Student: How does a nanobody cover exposed hydrophobic side chains on a set of strands while accommodating the charged and polar groups around them? That is the problem at this site on a DUF3768 domain-containing protein from Sphingomonadales.

Target: MTAGTLSRSERIGRLNDRARQAMGLACVAVATEGFRGLPEADQSRVRELVETYDAFTPDNDPYGERDFGTIYRDEDGRWTTSYPAQGKPTEKVFWKIDAYDRALQFGSEDPANPAVTRRVLTIMLASEY

Starting nanobody: QVQLVESGGGLVQAGGSLRLSCVVSGSNFIILFAGWYRQAPGKQRELVAAINLVDDITYVDSVKGRFTISKDNAKKTVYLQMNSLKPEDTADYFCNLQVLLPRMKDVWGQGTQVTVSS

A model of the two together, with the target as the first chain:
């Protein structure tokens, strides 16, 4: 099977993977005011976890486009992509990728077509969502 | 919630200058696209100038070299510097933003009148 026979959702998913894995190069990366309020070490760790994120499930990624995820801080202050086994998260961060037209004015006409699409990856506190 | 407050319109003689301001209030948003539009009586609204998140800038041909769009992210303000004004520039001027919060939202100001007398 070649890339030309992939489903539309999988083609979009691969574009989203590239955007996430190569932040700032394959997408426009932005962060909200709340996320930027975290200590720099926390911001850096979360960005690393976004870049390597693979915690997709049918429940959290029902369309298979890999465009959203959650990162948790546990009670020890460690950031993870898994809900903590013990206790409650002390912070939650969301990341998401949205596909816009090249002008960043409207939604993309075809998110599967990079020639007409510009992707924006946003990192935010869950409380800002 | 995001709201816009426009200012800077008024009556000016041909050849004069005005600076329009679009001050954005609210929190937890990102400006993807900002545009100034104008509408003269009996005419369709037209885009005059735009600036986006990555500082791509567009002008309608009739204002190139005379108008300058800019933004100040710290002040959450979008400006339109209008120099060498002509009677043909007479119109209601509207600020438009496309903001991310967390869904994309289209926000318009109520407009500010610019009247250029000969």
């Amino acid at each position: 099977m070649t890339a030309g026979t992939l489903s539309r959702s999988e083609r979009i998913g691969r574009l989203n993977d590239r955007a996430r894995q190569a932040m700032g190069l394959a997408c426009v990366a932005v962060a909200t005011e709340g996320f930027r309020g975290l200590p720099e070490a926390d911001q850096s760790r979360v960005r690393e976890l976004v870049e390597t994120y693979d915690a997709f499930t049918p429940d959290n990624d029902p369309y298979g486009e890999r465009d959203f995820g959650t990162i948790y801080r546990d009670e020890d202050g460690r950031w993870t992509t898994s809900y903590p086994a013990q206790g409650k998260p002390t912070e939650k961060v969301f990341w998401k990728i949205d596909a816009y037209d090249r002008a960043l004015q409207f939604g993309s006409e075809d998110p599967a077509n990079p020639a007409v699409t510009r992707r924006v990856l946003t990192i935010m506190l869950a409380s800002e969502y | 919630q995001v709201q816009l407050v426009e200012s800077g319109g008024g009556l000016v003689q041909a050849g004069g200058s005005l600076r329009l301001s679009c001050v954005v209030s609210g929190s937890n948003f990102i400006i993807l696209f900002a545009g100034w539009y104008r509408q003269a009586p009996g005419k369709q609204r037209e885009l005059v100038a735009a600036i986006n998140l990555v500082d791509d800038i567009t002008y309608v041909d009739s204002v190139k070299g005379r108008f300058t769009i800019s933004k100040d992210n710290a002040k959450k303000t979008v400006y339109l510097q209008m120099n060498s004004l002509k009677p043909e520039d007479t119109a209601d001027y509207f600020c438009n933003l496309q903001v991310l919060l967390p869904r994309m939202k289209d926000v318009w100001g109520q407009g500010t009148q610019v009247t250029v007398s000969s």

Tutor: Burying nonpolar surface generally helps, but polar groups need partners to replace the water they lose. All structures and outcomes here are computed rather than measured. Numbering runs sequentially along each chain, without an antibody scheme.

Student: What comes of editing the binder from I to H at position 30 in CDR1 and L to Y at position 53 in CDR2?

Tutor: The variant is predicted to bind much more weakly. Originally, both residues rest against target V30, with binder L53 also reaching target V28. No reliable pose emerges afterward. Polar rings may fit these valines poorly.

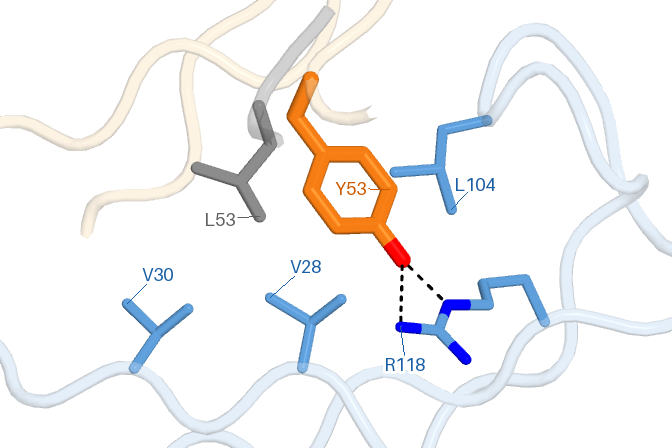
L to Y at position 53 near target V28 and V30, with the old side chain gray, the new orange and target residues blue. Each close-up shows one of several predicted models, with close polar atoms joined by dashes; only those that persist from model to model count as bonds in the text.

Student: And N to R at position 52 in CDR2, with P to V at position 102 in CDR3?

Tutor: That is predicted to be strongly deleterious. Binder N52 hydrogen-bonds to the backbone of target A103, while binder P102 meets target Y129 and bonds through its backbone to target K96. The variant's placement is uncertain, though arginine may be too long to replace asparagine.

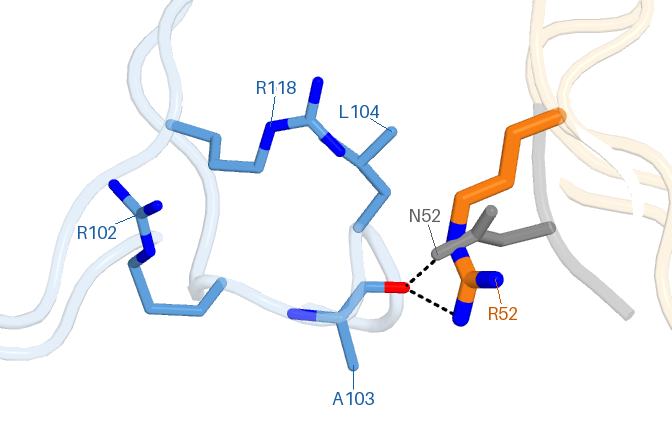
N to R at position 52, beside target R102, A103, L104 and R118.

Student: What about D to N at position 56 in CDR2 and L to T at position 100 in CDR3?

Tutor: Binding is predicted to be weaker. Binder D56 forms a salt bridge with target R118, which neutral asparagine only brushes. Binder position 100 grazes the target before and after, so the lost charge seems the likelier cause.

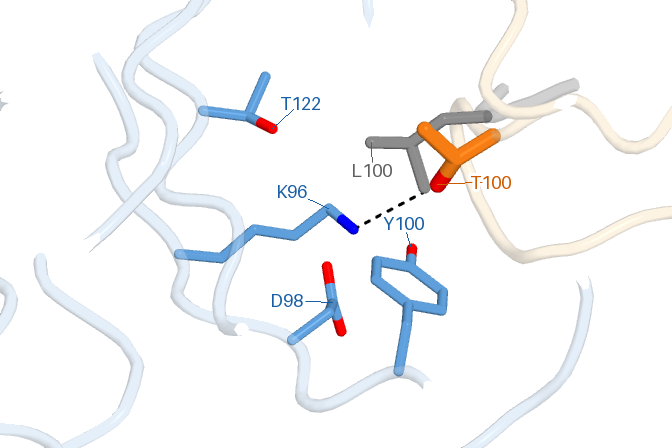
L to T at position 100, near target K96, D98, Y100 and T122.

Student: Suppose CDR1 takes S to Y at position 27 and I to W at position 30?

Tutor: This variant is predicted to bind more weakly. Serine grazes target E33, whereas tyrosine finds no lasting partner. Tryptophan keeps the contact with target V30 and bonds to the backbone of target A31. Binder L101 gains target T122, but packing on target E128 and the bond to target K96 disappear, perhaps the cost of accommodating bulk.

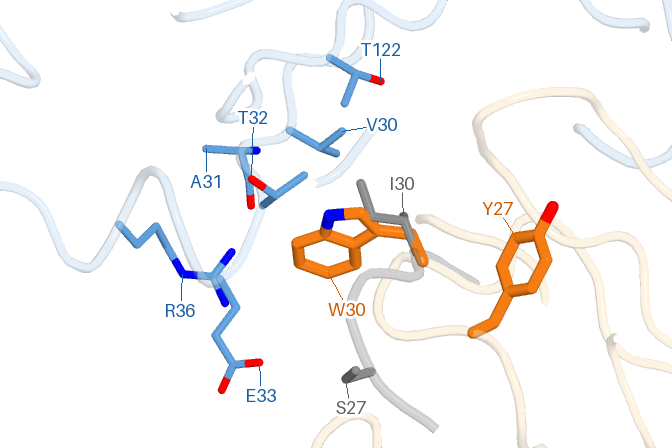
I to W at position 30 and S to Y at position 27, near target V30, A31 and E33.

Student: How do L to Q at position 32 in CDR1 and M to L at position 104 in CDR3 fare?

Tutor: They are predicted to be strongly deleterious. Both original residues lie against target Y100, and methionine also meets target F106. Without a dependable new pose, I can only infer that these rings are less well covered.

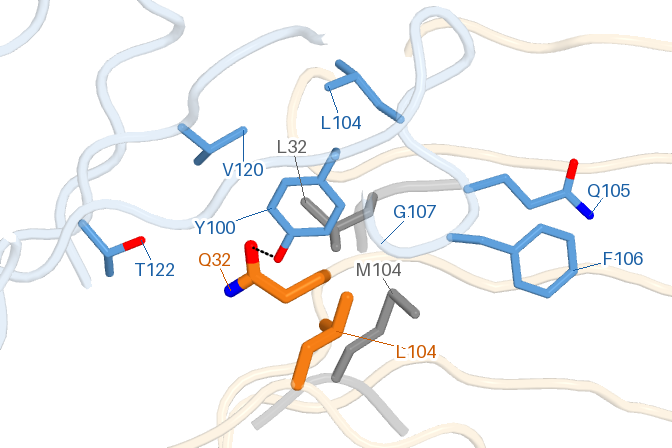
M to L at position 104 and L to Q at position 32, around target Y100 and F106.

Student: What if L to Q at position 32 comes with N to G at position 52?

Tutor: Again, much weaker binding is predicted, with no trustworthy pose. Glutamine puts an amide where leucine meets target Y100, and glycine has no side chain to reach target A103 or L104. Either could contribute.

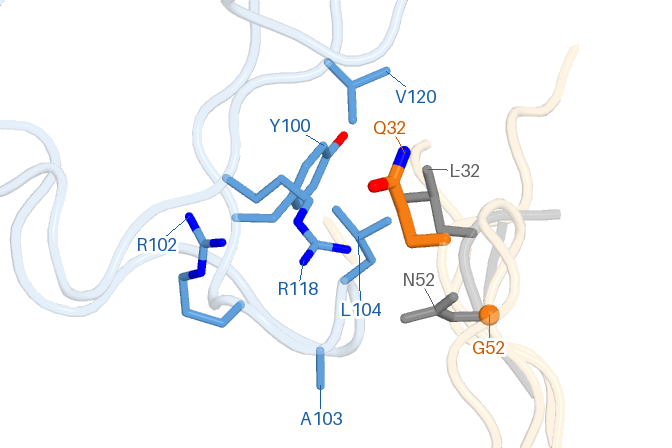
L to Q at position 32 and N to G at position 52, overlaid on the earlier pose near target Y100, A103 and L104.

Student: And N to G at position 52 with L to P at position 100?

Tutor: The pair is predicted to be strongly deleterious. No convincing complex emerges. Glycine again removes the amide that bonds to target A103, and although the leucine makes only glancing contacts, proline could distort CDR3.

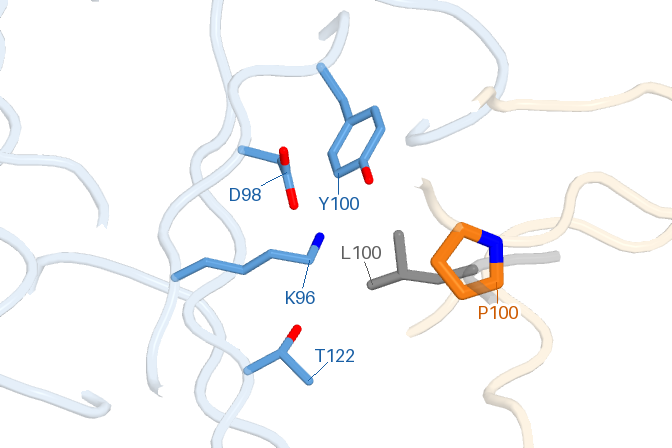
L to P at position 100, overlaid on the earlier pose near target K96 and Y100.

Student: What happens with F to Y at position 33 in CDR1 and L to R at position 53?

Tutor: The variant is predicted to bind far more weakly, so the starting sequence remains the working design. Binder F33 leans on target Q105, and binder L53 on target V28 and V30. The new pose is unresolved, but placing a charge against those valines is plausibly costly.

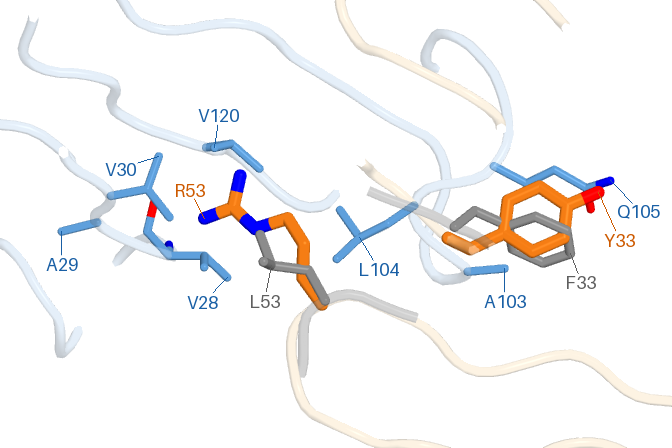
L to R at position 53 and F to Y at position 33, overlaid on the earlier pose near target V28, V30 and Q105.

Student: How about F to H at position 33 and P to R at position 102?

Tutor: These edits are predicted to be beneficial, and both enter the working design. Histidine keeps target Q105 and adds target L104. Arginine retains target Y129 but loses the backbone bond to target K96. Meanwhile, binder L32 gains target Q105 and binder L101 gains target E128. The broader packing may outweigh the lost bond, though neither edit can be credited alone.

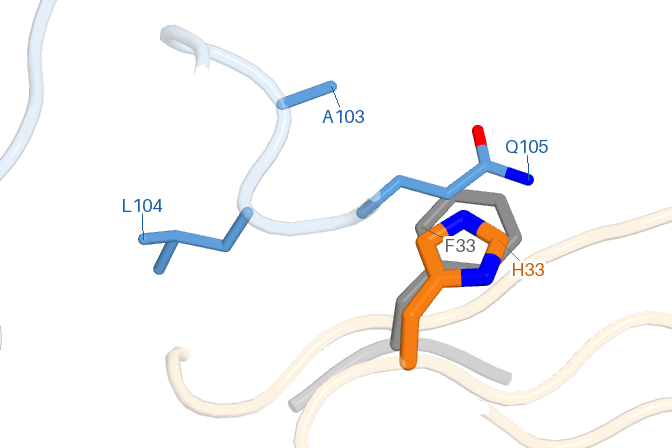
F to H at position 33, beside target A103, L104 and Q105.

Student: And D to E at position 56 with L to N at position 100?

Tutor: This variant is predicted to bind more tightly and becomes the working design. Glutamate preserves the salt bridge to target R118. Leucine, which by now rests on target Y100, gives way to an asparagine that hydrogen-bonds to it. Some CDR1 packing on target L104 and Q105 is lost, so better polar pairing may compensate.

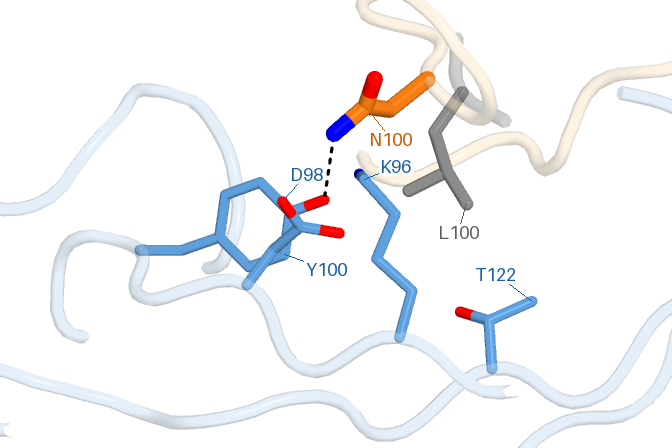
L to N at position 100, near target K96, D98 and Y100.

Student: What do L to F at position 32 and N to D at position 52 do?

Tutor: They are predicted to be strongly deleterious. Phenylalanine keeps target Y100 and adds target V120, but aspartate loses asparagine's hold on target A103 and L104. Binder V54 also leaves target L104. Aspartate cannot donate a side-chain hydrogen bond, which may explain part of the loss.

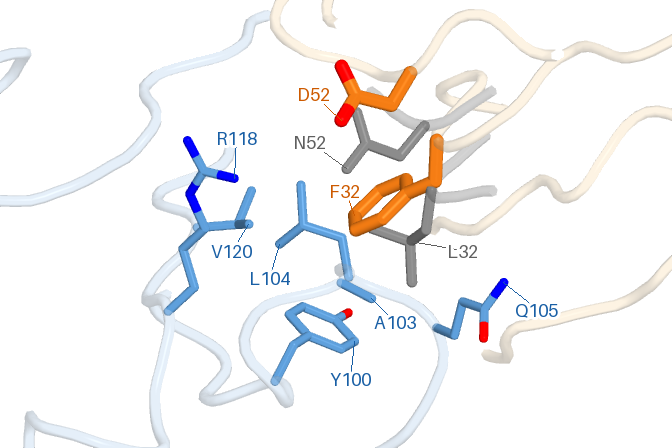
L to F at position 32 and N to D at position 52, near target Y100, A103, L104 and V120.

Student: What about N to E at position 28 in CDR1 and R to L at position 102?

Tutor: The prediction is weaker binding. Leucine meets target Y129 as arginine does. Glutamate still lies against target E128, but now brings two negative charges together, so repulsion is a reasonable suspect. Binder L101 also loses target T32.

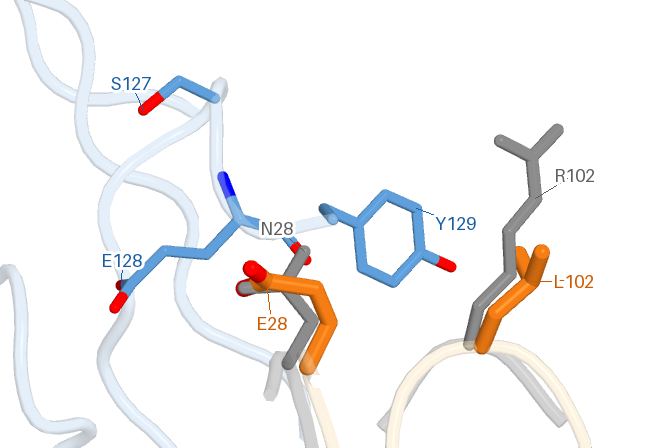
N to E at position 28 and R to L at position 102, beside target E128 and Y129.

Student: And L to S at position 32 with L to I at position 53?

Tutor: That variant is predicted to bind much more weakly. Serine adds a hydrogen bond to target Y100, but the pose shifts. Isoleucine keeps target V120 while trading target V28 and V30 for Y100. Binder I30 loses target V30, and binder N52 its bond to target A103. New bonds to target E128 and Y129 apparently cannot compensate.

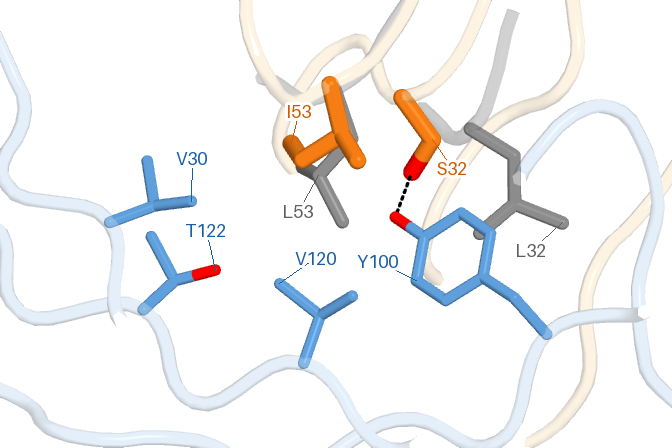
L to I at position 53 and L to S at position 32 near target V30, Y100 and V120, with the old binder overlaid on the new pose.

Student: How do L to I at position 32 and H to N at position 33 compare?

Tutor: Together they are predicted to be deleterious. The contacts with target Y100 and Q105 persist, and isoleucine adds target L104. However, binder I30 loses target V30, and binder Q98 stops packing against target Q105 and F106. The altered shapes may unsettle their neighbors.

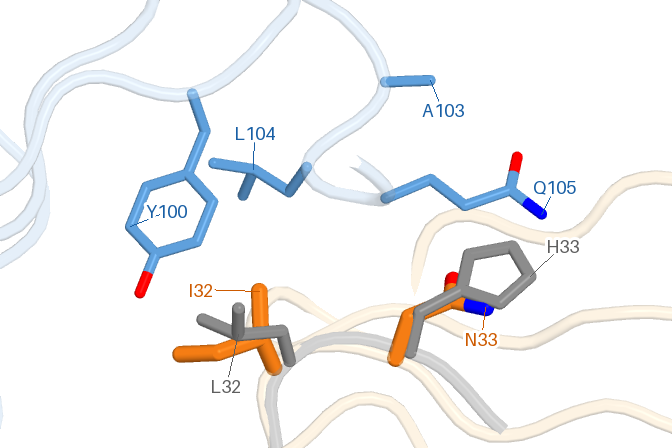
L to I at position 32 and H to N at position 33, near target Y100, L104 and Q105.

Student: What follows from E to P at position 56 and Q to M at position 98 in CDR3?

Tutor: Far weaker binding is predicted, with no reliable pose. Proline removes the charge paired with target R118. Binder Q98 touches target F106 and hydrogen-bonds to target Q105 with an amide that methionine lacks. Both losses may matter.

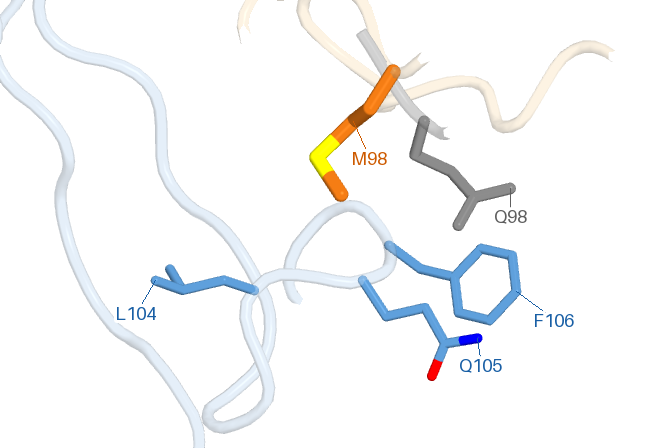
Q to M at position 98, beside target L104, Q105 and F106.

Student: And L to V at position 53 with R to Y at position 102?

Tutor: This is predicted to be strongly deleterious. Leucine spans target V28, V30 and V120, while arginine rests on target Y129. Valine may be too short, but the new pose is too uncertain for contacts to explain the result.

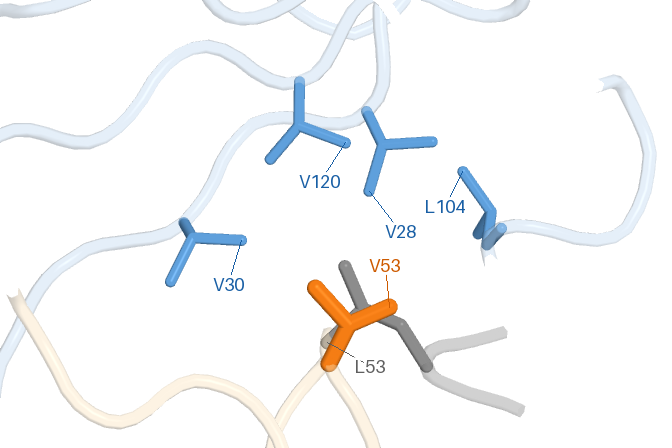
L to V at position 53, near target V28, V30 and V120.

Student: Which design is best overall?

Tutor: The working design, which is predicted to bind much more tightly than the start. It carries F to H at position 33, D to E at position 56, L to N at position 100 and P to R at position 102.

Its sequence: QVQLVESGGGLVQAGGSLRLSCVVSGSNFIILHAGWYRQAPGKQRELVAAINLVDEITYVDSVKGRFTISKDNAKKTVYLQMNSLKPEDTADYFCNLQVNLRRMKDVWGQGTQVTVSS

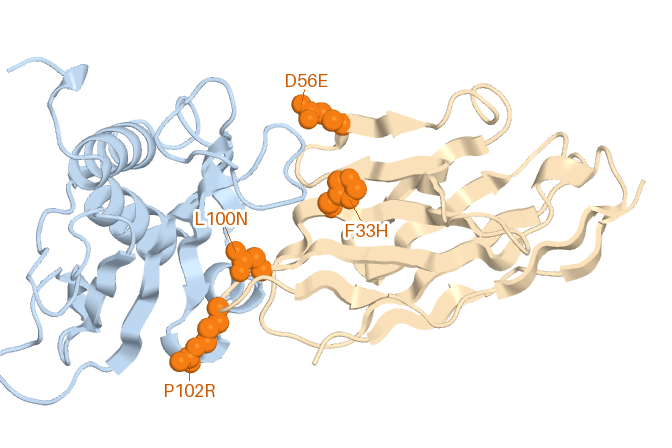
The final complex, with the target pale blue, the binder pale orange and side chains that differ from the start as orange spheres.

Student: So what does this target want from a binder?

Tutor: The predictions favor closely fitted nonpolar side chains: binder I30, L53 and V54 over the target's valines, binder L32 and M104 on target Y100, and binder L101 against target T32, M124, E128 and Y129.

Around these, they favor amides at binder positions 52, 98 and 100, bonding to target A103, Q105 and Y100 respectively. An acid at binder position 56 pairs with target R118, and the binder's framework K76 pairs with target E33. Binder H33 and R102, favored as a pair, rest on target Q105 and Y129.

Because the edits come in pairs, individual preferences remain inferences. Still, the predictions argue against replacing binder L32, N52 or L53, putting rings at binder position 30, removing the charge at binder position 56, or placing an acid beside target E128.